The target is MraZ, a bacterial transcriptional regulator.

Target sequence: MFGGTYHHNLDAKGRLNIPAQLRKMISAQANNQLWITRGLKDGCLFVYPNDNWLRKMEELNALPRTEENRNAIRIFSAESFPVEIDSQGRIIVPAQFQKQANLSKEVVIAGVMDKIELWNPSAYEKFLGDNSDNYQELVKQL

Starting nanobody, numbered sequentially: EVQLVESGGGVVQPGGSLRLSCVASRIPVSELFLAWYRQTPGNQRDWLATITPTGITMYADSVKGRFTVSRDNAKNTVYLQMNSLRPEDTALYYCRDFIDNYWGQGTLVTVSS

Folding the sequences together gives this model.
């Protein structure tokens, strides 16, 4: 399970350091292989270790076989791109994903249960602000 | 909906090689997100390798360096080339398309002296 919020910069080659705190939570069964795919509509990328990605695919294939679900699964699958963690703990974020998530320098790196999310900092700040009341309602029930 | 048929299984000695075929129909193999799995009796199917629609391949550590996935679009076929086979590679081998969640019927590989 991933957790915590971290900040790192993309370098000129599009490399992004994955925080050591998150890297140590990646199972050996992932074989240092991750999948990057589109995240929430306006702001992030999802990064799944390979074993978590395979489990997510099983969950998605268990959904009702509607046309909408099949089309969404096709898009998720076709737009998932594999990346490898290098010996220095970095991944290369493909240029198309950098553009989609408006990543240029600072990247917010968030551990979110079975995946890592990559955010533009301004988009992340807006996301937190837009959902602050929802979070406070949840906390009252904890 | 895709249809997948595996073939090429058989009996081989340790250290030998086999090539499995997964012939697709109704959908071009270049549009499939296809994986190879294997299963021993009483166990879950184990993921071995994937080939994406764009031709990127990934392998489980247990087979990396020994197995290779390739694709022939003209024959609408994905291959699993298995080299340096070991007795523990004995299993029923399946191909699977993630998009339609279709599994072939499997082909048996036996590695024994």
């Amino acid at each position: 399970m991933f957790g915590g919020t971290y900040h790192h910069n993309l370098d000129a080659k599009g490399r992004l350091n994955i925080p050591a705190q998150l890297r140590k939570m990646i199972s050996a069964q992932a074989n240092n292989q991750l999948w990057i795919t589109r995240g929430l509509k306006d702001g992030c990328l999802f990064v799944y270790p390979n074993d978590n990605w395979l489990r997510k695919m099983e969950e998605l294939n268990a959904l009702p076989r509607t046309e909408e679900n099949r089309n969404a699964i096709r898009i998720f699958s076709a737009e998932s791109f594999p990346v490898e963690i290098d010996s220095q703990g970095r991944i290369i974020v493909p240029a198309q994903f950098q553009k989609q998530a408006n990543l240029s320098k600072e990247v917010v790196i968030a551990g979110v249960m079975d995946k890592i999310e990559l955010w533009n900092p301004s988009a992340y700040e807006k996301f937190l602000g837009d959902n602050s009341d929802n979070y406070q309602e949840l906390v009252k029930q904890l | 909906e895709v249809q997948l048929v595996e073939s090429g299984g058989g009996v081989v000695q340790p250290g030998g090689s086999l090539r499995l075929s997964c012939v697709a129909s109704r959908i071009p193999v270049s549009e499939l997100f296809l994986a190879w799995y294997r299963q021993t009796p009483g166990n879950q199917r184990d993921w071995l390798a994937t080939i994406t629609p764009t031709g990127i391949t990934m392998y489980a550590d247990s087979v990396k360096g020994r197995f290779t996935v390739s694709r022939d679009n003209a024959k609408n076929t994905v291959y699993l080339q298995m080299n340096s086979l070991r007795p523990e590679d004995t299993a029923l081998y399946y191909c699977r398309d993630f998009i339609d969640n279709y599994w072939g019927q499997g082909t048996l590989v036996t590695v024994s002296s």

All structures and outcomes here are computed predictions, untested by experiment.

Q: Binder F33, in CDR1, rests against target W35, W53 and S77. How does F33Y fare?

A: The calculation disfavors it and finds no reliable pose. This largely aromatic pocket may have little room for an added hydroxyl.

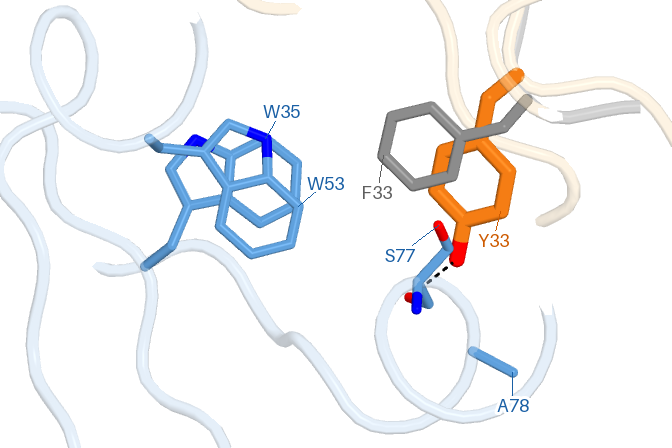
F33Y beside target W35, W53, S77 and A78, with the old side chain gray, the new one orange and the target's residues blue. These views use one predicted model apiece and draw its polar contacts as dashes; the text follows the consensus of the predictions, so the two can differ.

Q: In CDR3, binder F98 lies on target L54 and M57, and its backbone hydrogen-bonds to N61. What does F98S do?

A: It is strongly disfavored, with no dependable placement. Serine is probably too small and polar to cover this hydrophobic helix face.

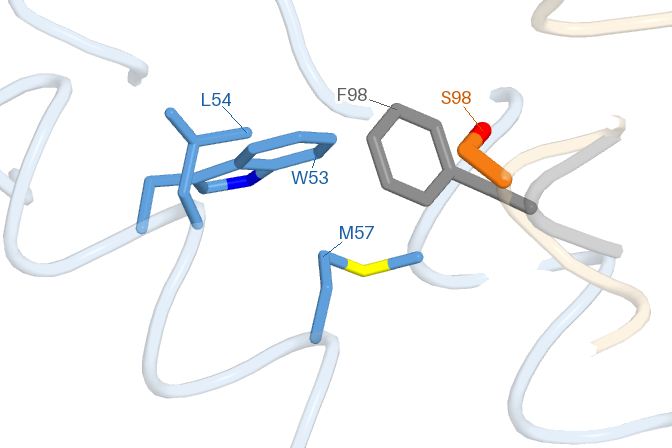
F98S overlaid on the earlier pose, with target W53, L54 and M57.

Q: Binder D100 forms a salt bridge with target R70 and a backbone hydrogen bond with R65, while F33 occupies the tryptophan pocket. What about F33A+D100L?

A: The calculation heavily disfavors the pair, leaving the pose uncertain. Losing the ring, the charge or both could be responsible.

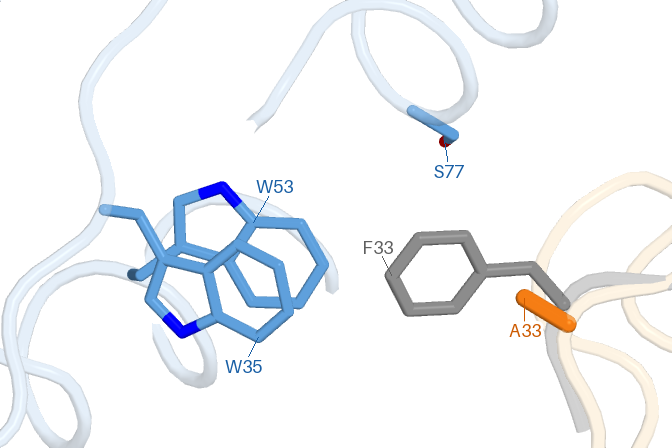
F33A overlaid on the earlier pose, with target W35, W53 and S77.

Q: Binder N101 leans on target N61. How does N101L compare?

A: This design is disfavored and cannot be placed with confidence. Leucine may be a poor match for a polar neighbor.

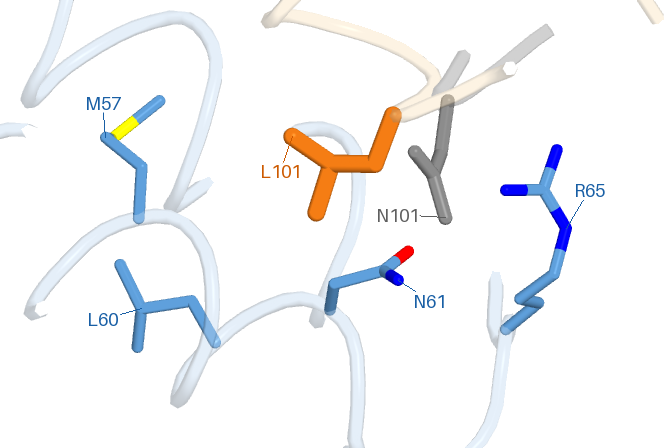
N101L near target M57, L60, N61 and R65.

Q: Binder P53, in CDR2, makes no lasting contact with the target. What follows from P53L?

A: Favored by the calculation, it becomes the working design. Leucine reaches target A78, probably adding nonpolar contact where proline falls short.

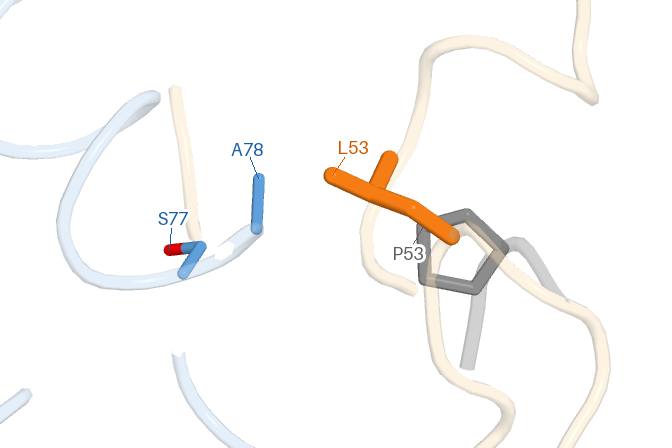
P53L with target S77 and A78.

Q: Neighboring binder T54 also lacks a consistent partner. What does T54Q bring?

A: The calculation favors it, so it joins P53L in the working design. Glutamine hydrogen-bonds to the backbone of target A78 and touches F81, presumably thanks to its longer reach.

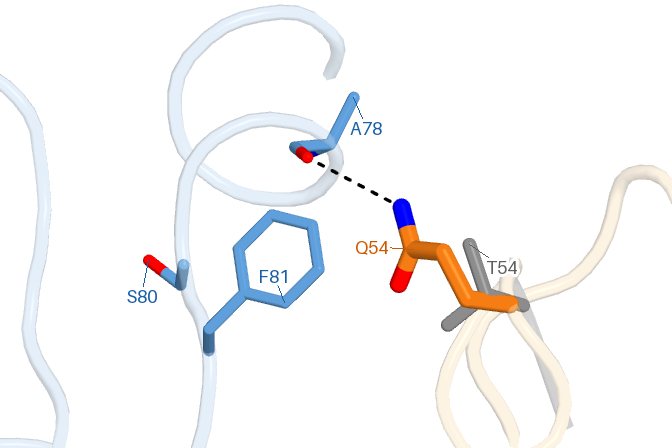
T54Q with target A78, S80 and F81.

Q: Binder L53 touches target A78, and binder N101 touches target N61. How is L53Y+N101F judged?

A: It is strongly disfavored. The tyrosine meets target S77 and A78, and the phenylalanine stays on N61. Elsewhere, binder D61 and I99 gain contacts, but binder E31, Q54 and M58 lose target R74, F81 and N50, respectively. The bulky rings may shift the fit, though neither can be singled out.

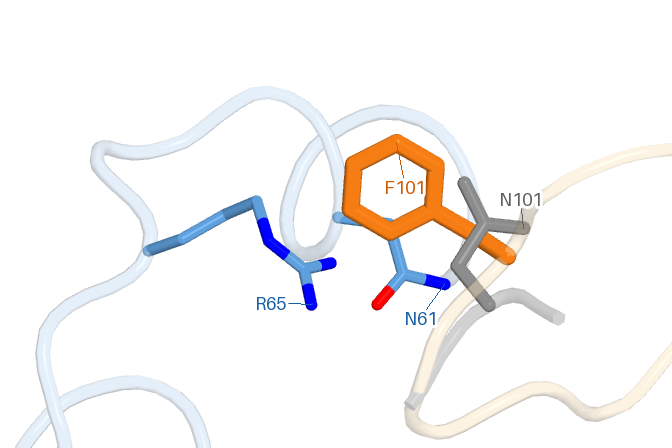
N101F with target N61 and R65.

Q: Binder I99 lies against target R74, with a backbone hydrogen bond to R65. What happens with I99E?

A: The calculation disfavors it sharply, and no convincing pose emerges. Despite the nearby arginines, this position seems to need nonpolar packing more than negative charge.

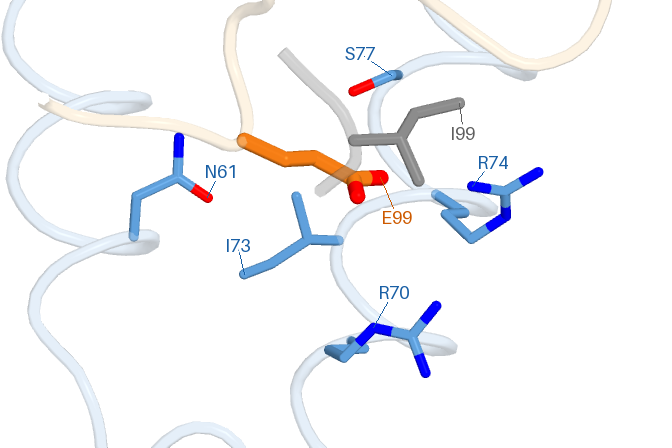
I99E among target N61, R70, I73, R74 and S77.

Q: Binder Y59 only grazes target Q33. Does Y59D matter?

A: The calculation is essentially indifferent, and the working design keeps tyrosine. Aspartate shows a backbone hydrogen bond to target Q33, which probably depends little on the side chain.

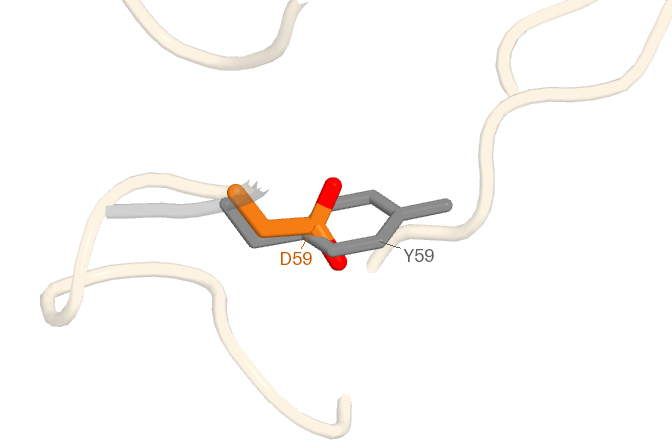
Y59D, with no target residue near enough to draw.

Q: With P53L+T54Q in place, binder F33 still contacts target W35, W53 and S77. How does F33Y fare in this setting?

A: It is heavily disfavored. Tyrosine keeps target W35 and S77, but both it and binder F98 lose target W53. The hydroxyl apparently disturbs the packing around that tryptophan.

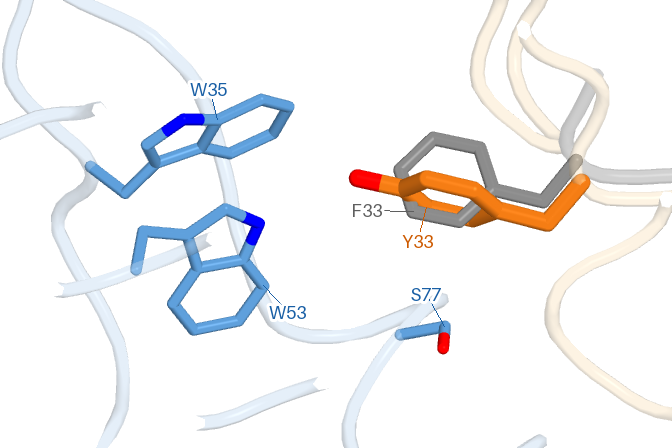
F33Y with target W35, W53 and S77.

Q: Binder I56 covers target F81 and P82, while binder F98 spans target W53, L54 and M57 and hydrogen-bonds to N61. What of I56D+F98M?

A: Neither favored nor disfavored, the pair is not kept. Aspartate retains target P82, methionine retains M57 and the backbone bond, and binder E31 loses its bond to target R74. The thinner contacts do not explain the level result.

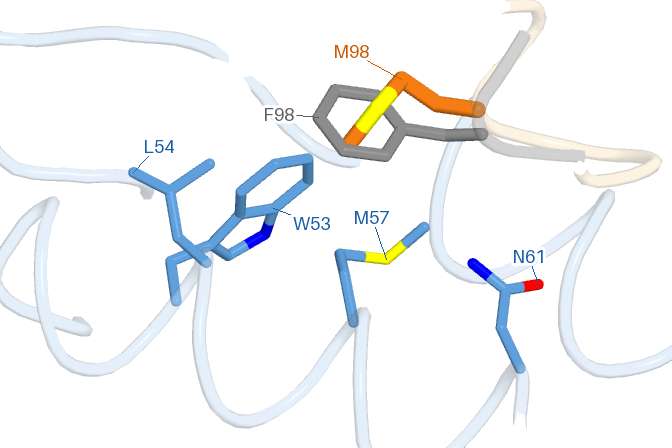
F98M with target W53, L54, M57 and N61.

Q: Binder D100 now forms salt bridges with target R65 and R70, and F33 remains against the tryptophans. How does F33S+D100N do?

A: Strongly disfavored, it yields no trustworthy pose. Asparagine keeps aspartate's shape without its charge, but the ring disappears too, so the causes cannot be separated.

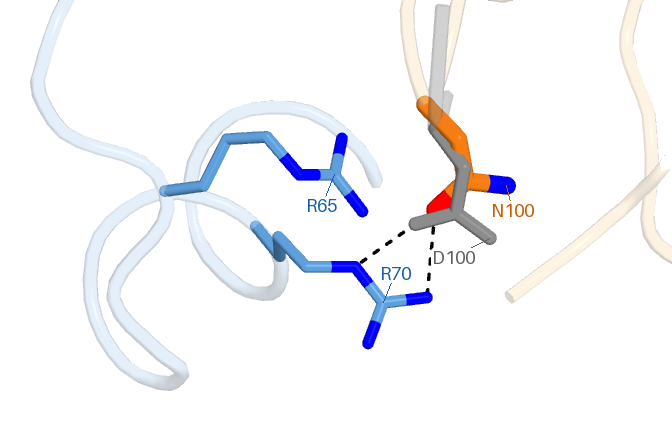
D100N with target R65 and R70.

Q: Again binder I56 sits on target F81 and P82, and binder F98 on target W53, L54 and M57. What does I56E+F98Y give?

A: The calculation favors the pair, and both mutations enter the working design. Glutamate still touches target F81 and P82, while tyrosine keeps W53, M57 and the backbone bond to N61. Binder R96 gains a hydrogen bond to target N61, and binder Q54 leaves target F81. Both replacements may preserve packing while presenting polar tips to water, but neither earns the credit alone.

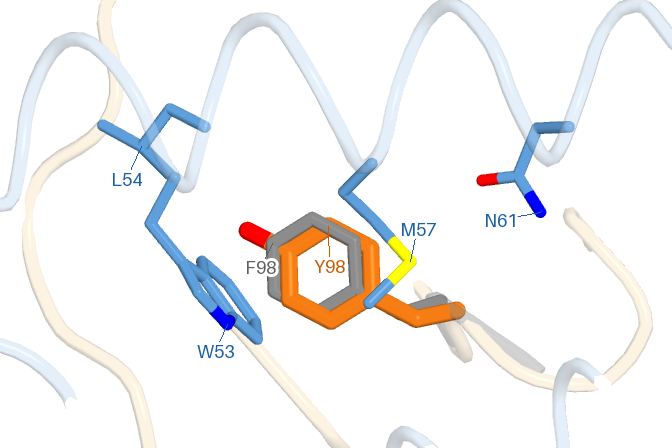
F98Y with target W53, L54, M57 and N61.

Q: Binder Y98 rests on target W53 and M57, its backbone bonded to N61. What is the verdict on Y98N?

A: It is disfavored by a wide margin. Asparagine keeps target M57 and the backbone bond but misses W53. Binder L53 also loses target S77, and binder R96 its bond to target N61. As with serine, a small polar residue seems inadequate here.

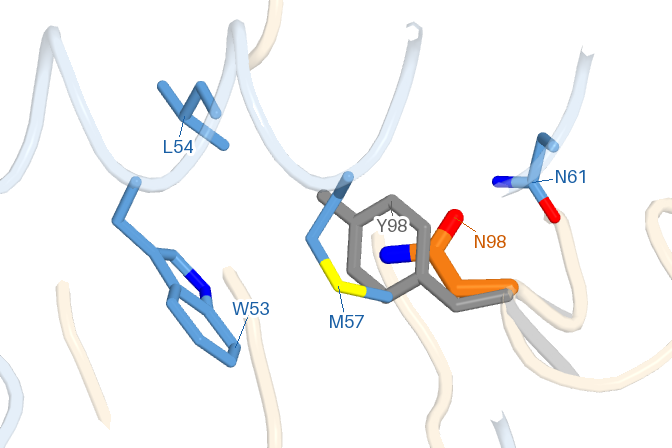
Y98N with target W53, L54, M57 and N61.

Q: Binder M58 nestles among target Q33, W35, N50 and P82, and binder I99 touches target R74 and S77. How does M58S+I99N turn out?

A: The calculation strongly disfavors it. Serine retains only target P82, while asparagine stays on R74 and hydrogen-bonds to S77. Binder D61 loses its hydrogen bond to target N31. Reduced nonpolar packing at either position could account for this.

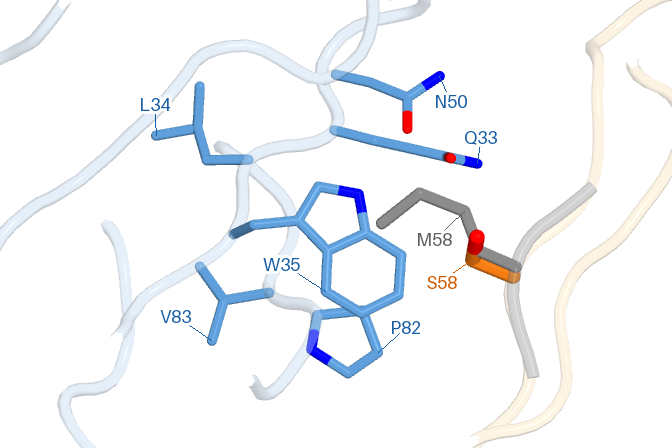
M58S with target Q33, L34, W35, N50, P82 and V83.

Q: Binder Q54 hydrogen-bonds to the backbone of target A78. What does the reversal Q54T do?

A: The calculation shows no real preference, and glutamine stays. Threonine has no persistent contact, so the bond seems dispensable here. The earlier gain may have owed something to target F81, which glutamine no longer touches.

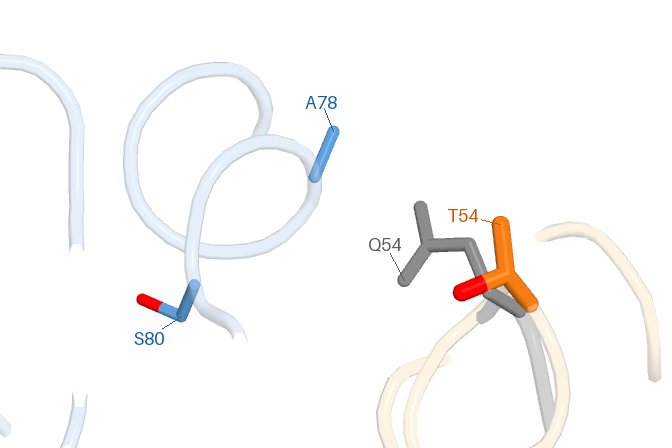
Q54T with target A78 and S80.

Q: Binder T50 abuts target W35. What comes of T50W?

A: It is heavily disfavored. Tryptophan reaches target W35, N50, W53 and L54, and binder Y98 gains target L54. However, binder L53, Y98 and I99 lose target A78, W53 and S77, respectively. The large ring probably wedges neighboring loops out of place.

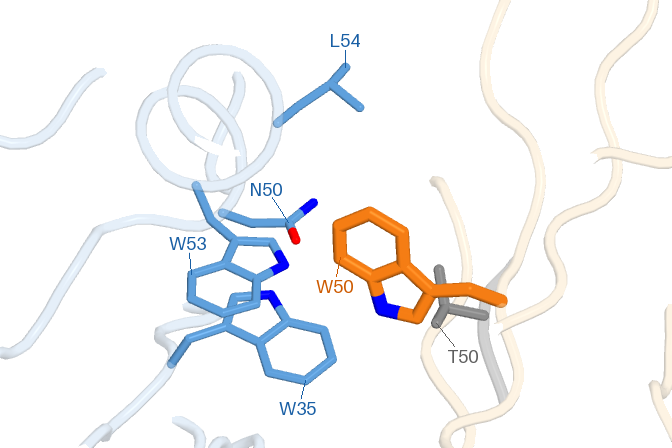
T50W with target W35, N50, W53 and L54.

The best design carries P53L+T54Q+I56E+F98Y. The calculation greatly favors it over the start and predicts its interface with confidence.

Final sequence: EVQLVESGGGVVQPGGSLRLSCVASRIPVSELFLAWYRQTPGNQRDWLATITLQGETMYADSVKGRFTVSRDNAKNTVYLQMNSLRPEDTALYYCRDYIDNYWGQGTLVTVSS

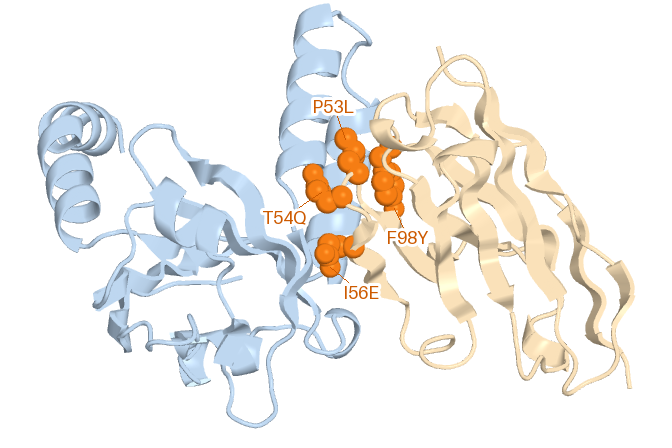
The final complex, with the target pale blue, the binder pale orange and the mutated side chains as orange spheres.

The predictions favor a hydrophobic core on target W35, W53 and M57: phenylalanine at binder position 33, a large side chain such as tyrosine or phenylalanine at 98, and compact threonine at 50. Leucine at 53 extends the packing to target S77 and A78, and isoleucine suits 99, against target R74. Methionine at 58, on target W35 and P82, and aspartate at 100, paired with target R70, also look worth keeping, although both were changed only alongside other mutations. Binder R96 supplies a further, untested salt bridge to target E58.

Binder positions 54, 56 and 59 appear more tolerant. The predictions argue against tyrosine at 33, small polar residues at 98, glutamate at 99, leucine at 101 and tryptophan at 50, where extra contacts come at the expense of existing ones.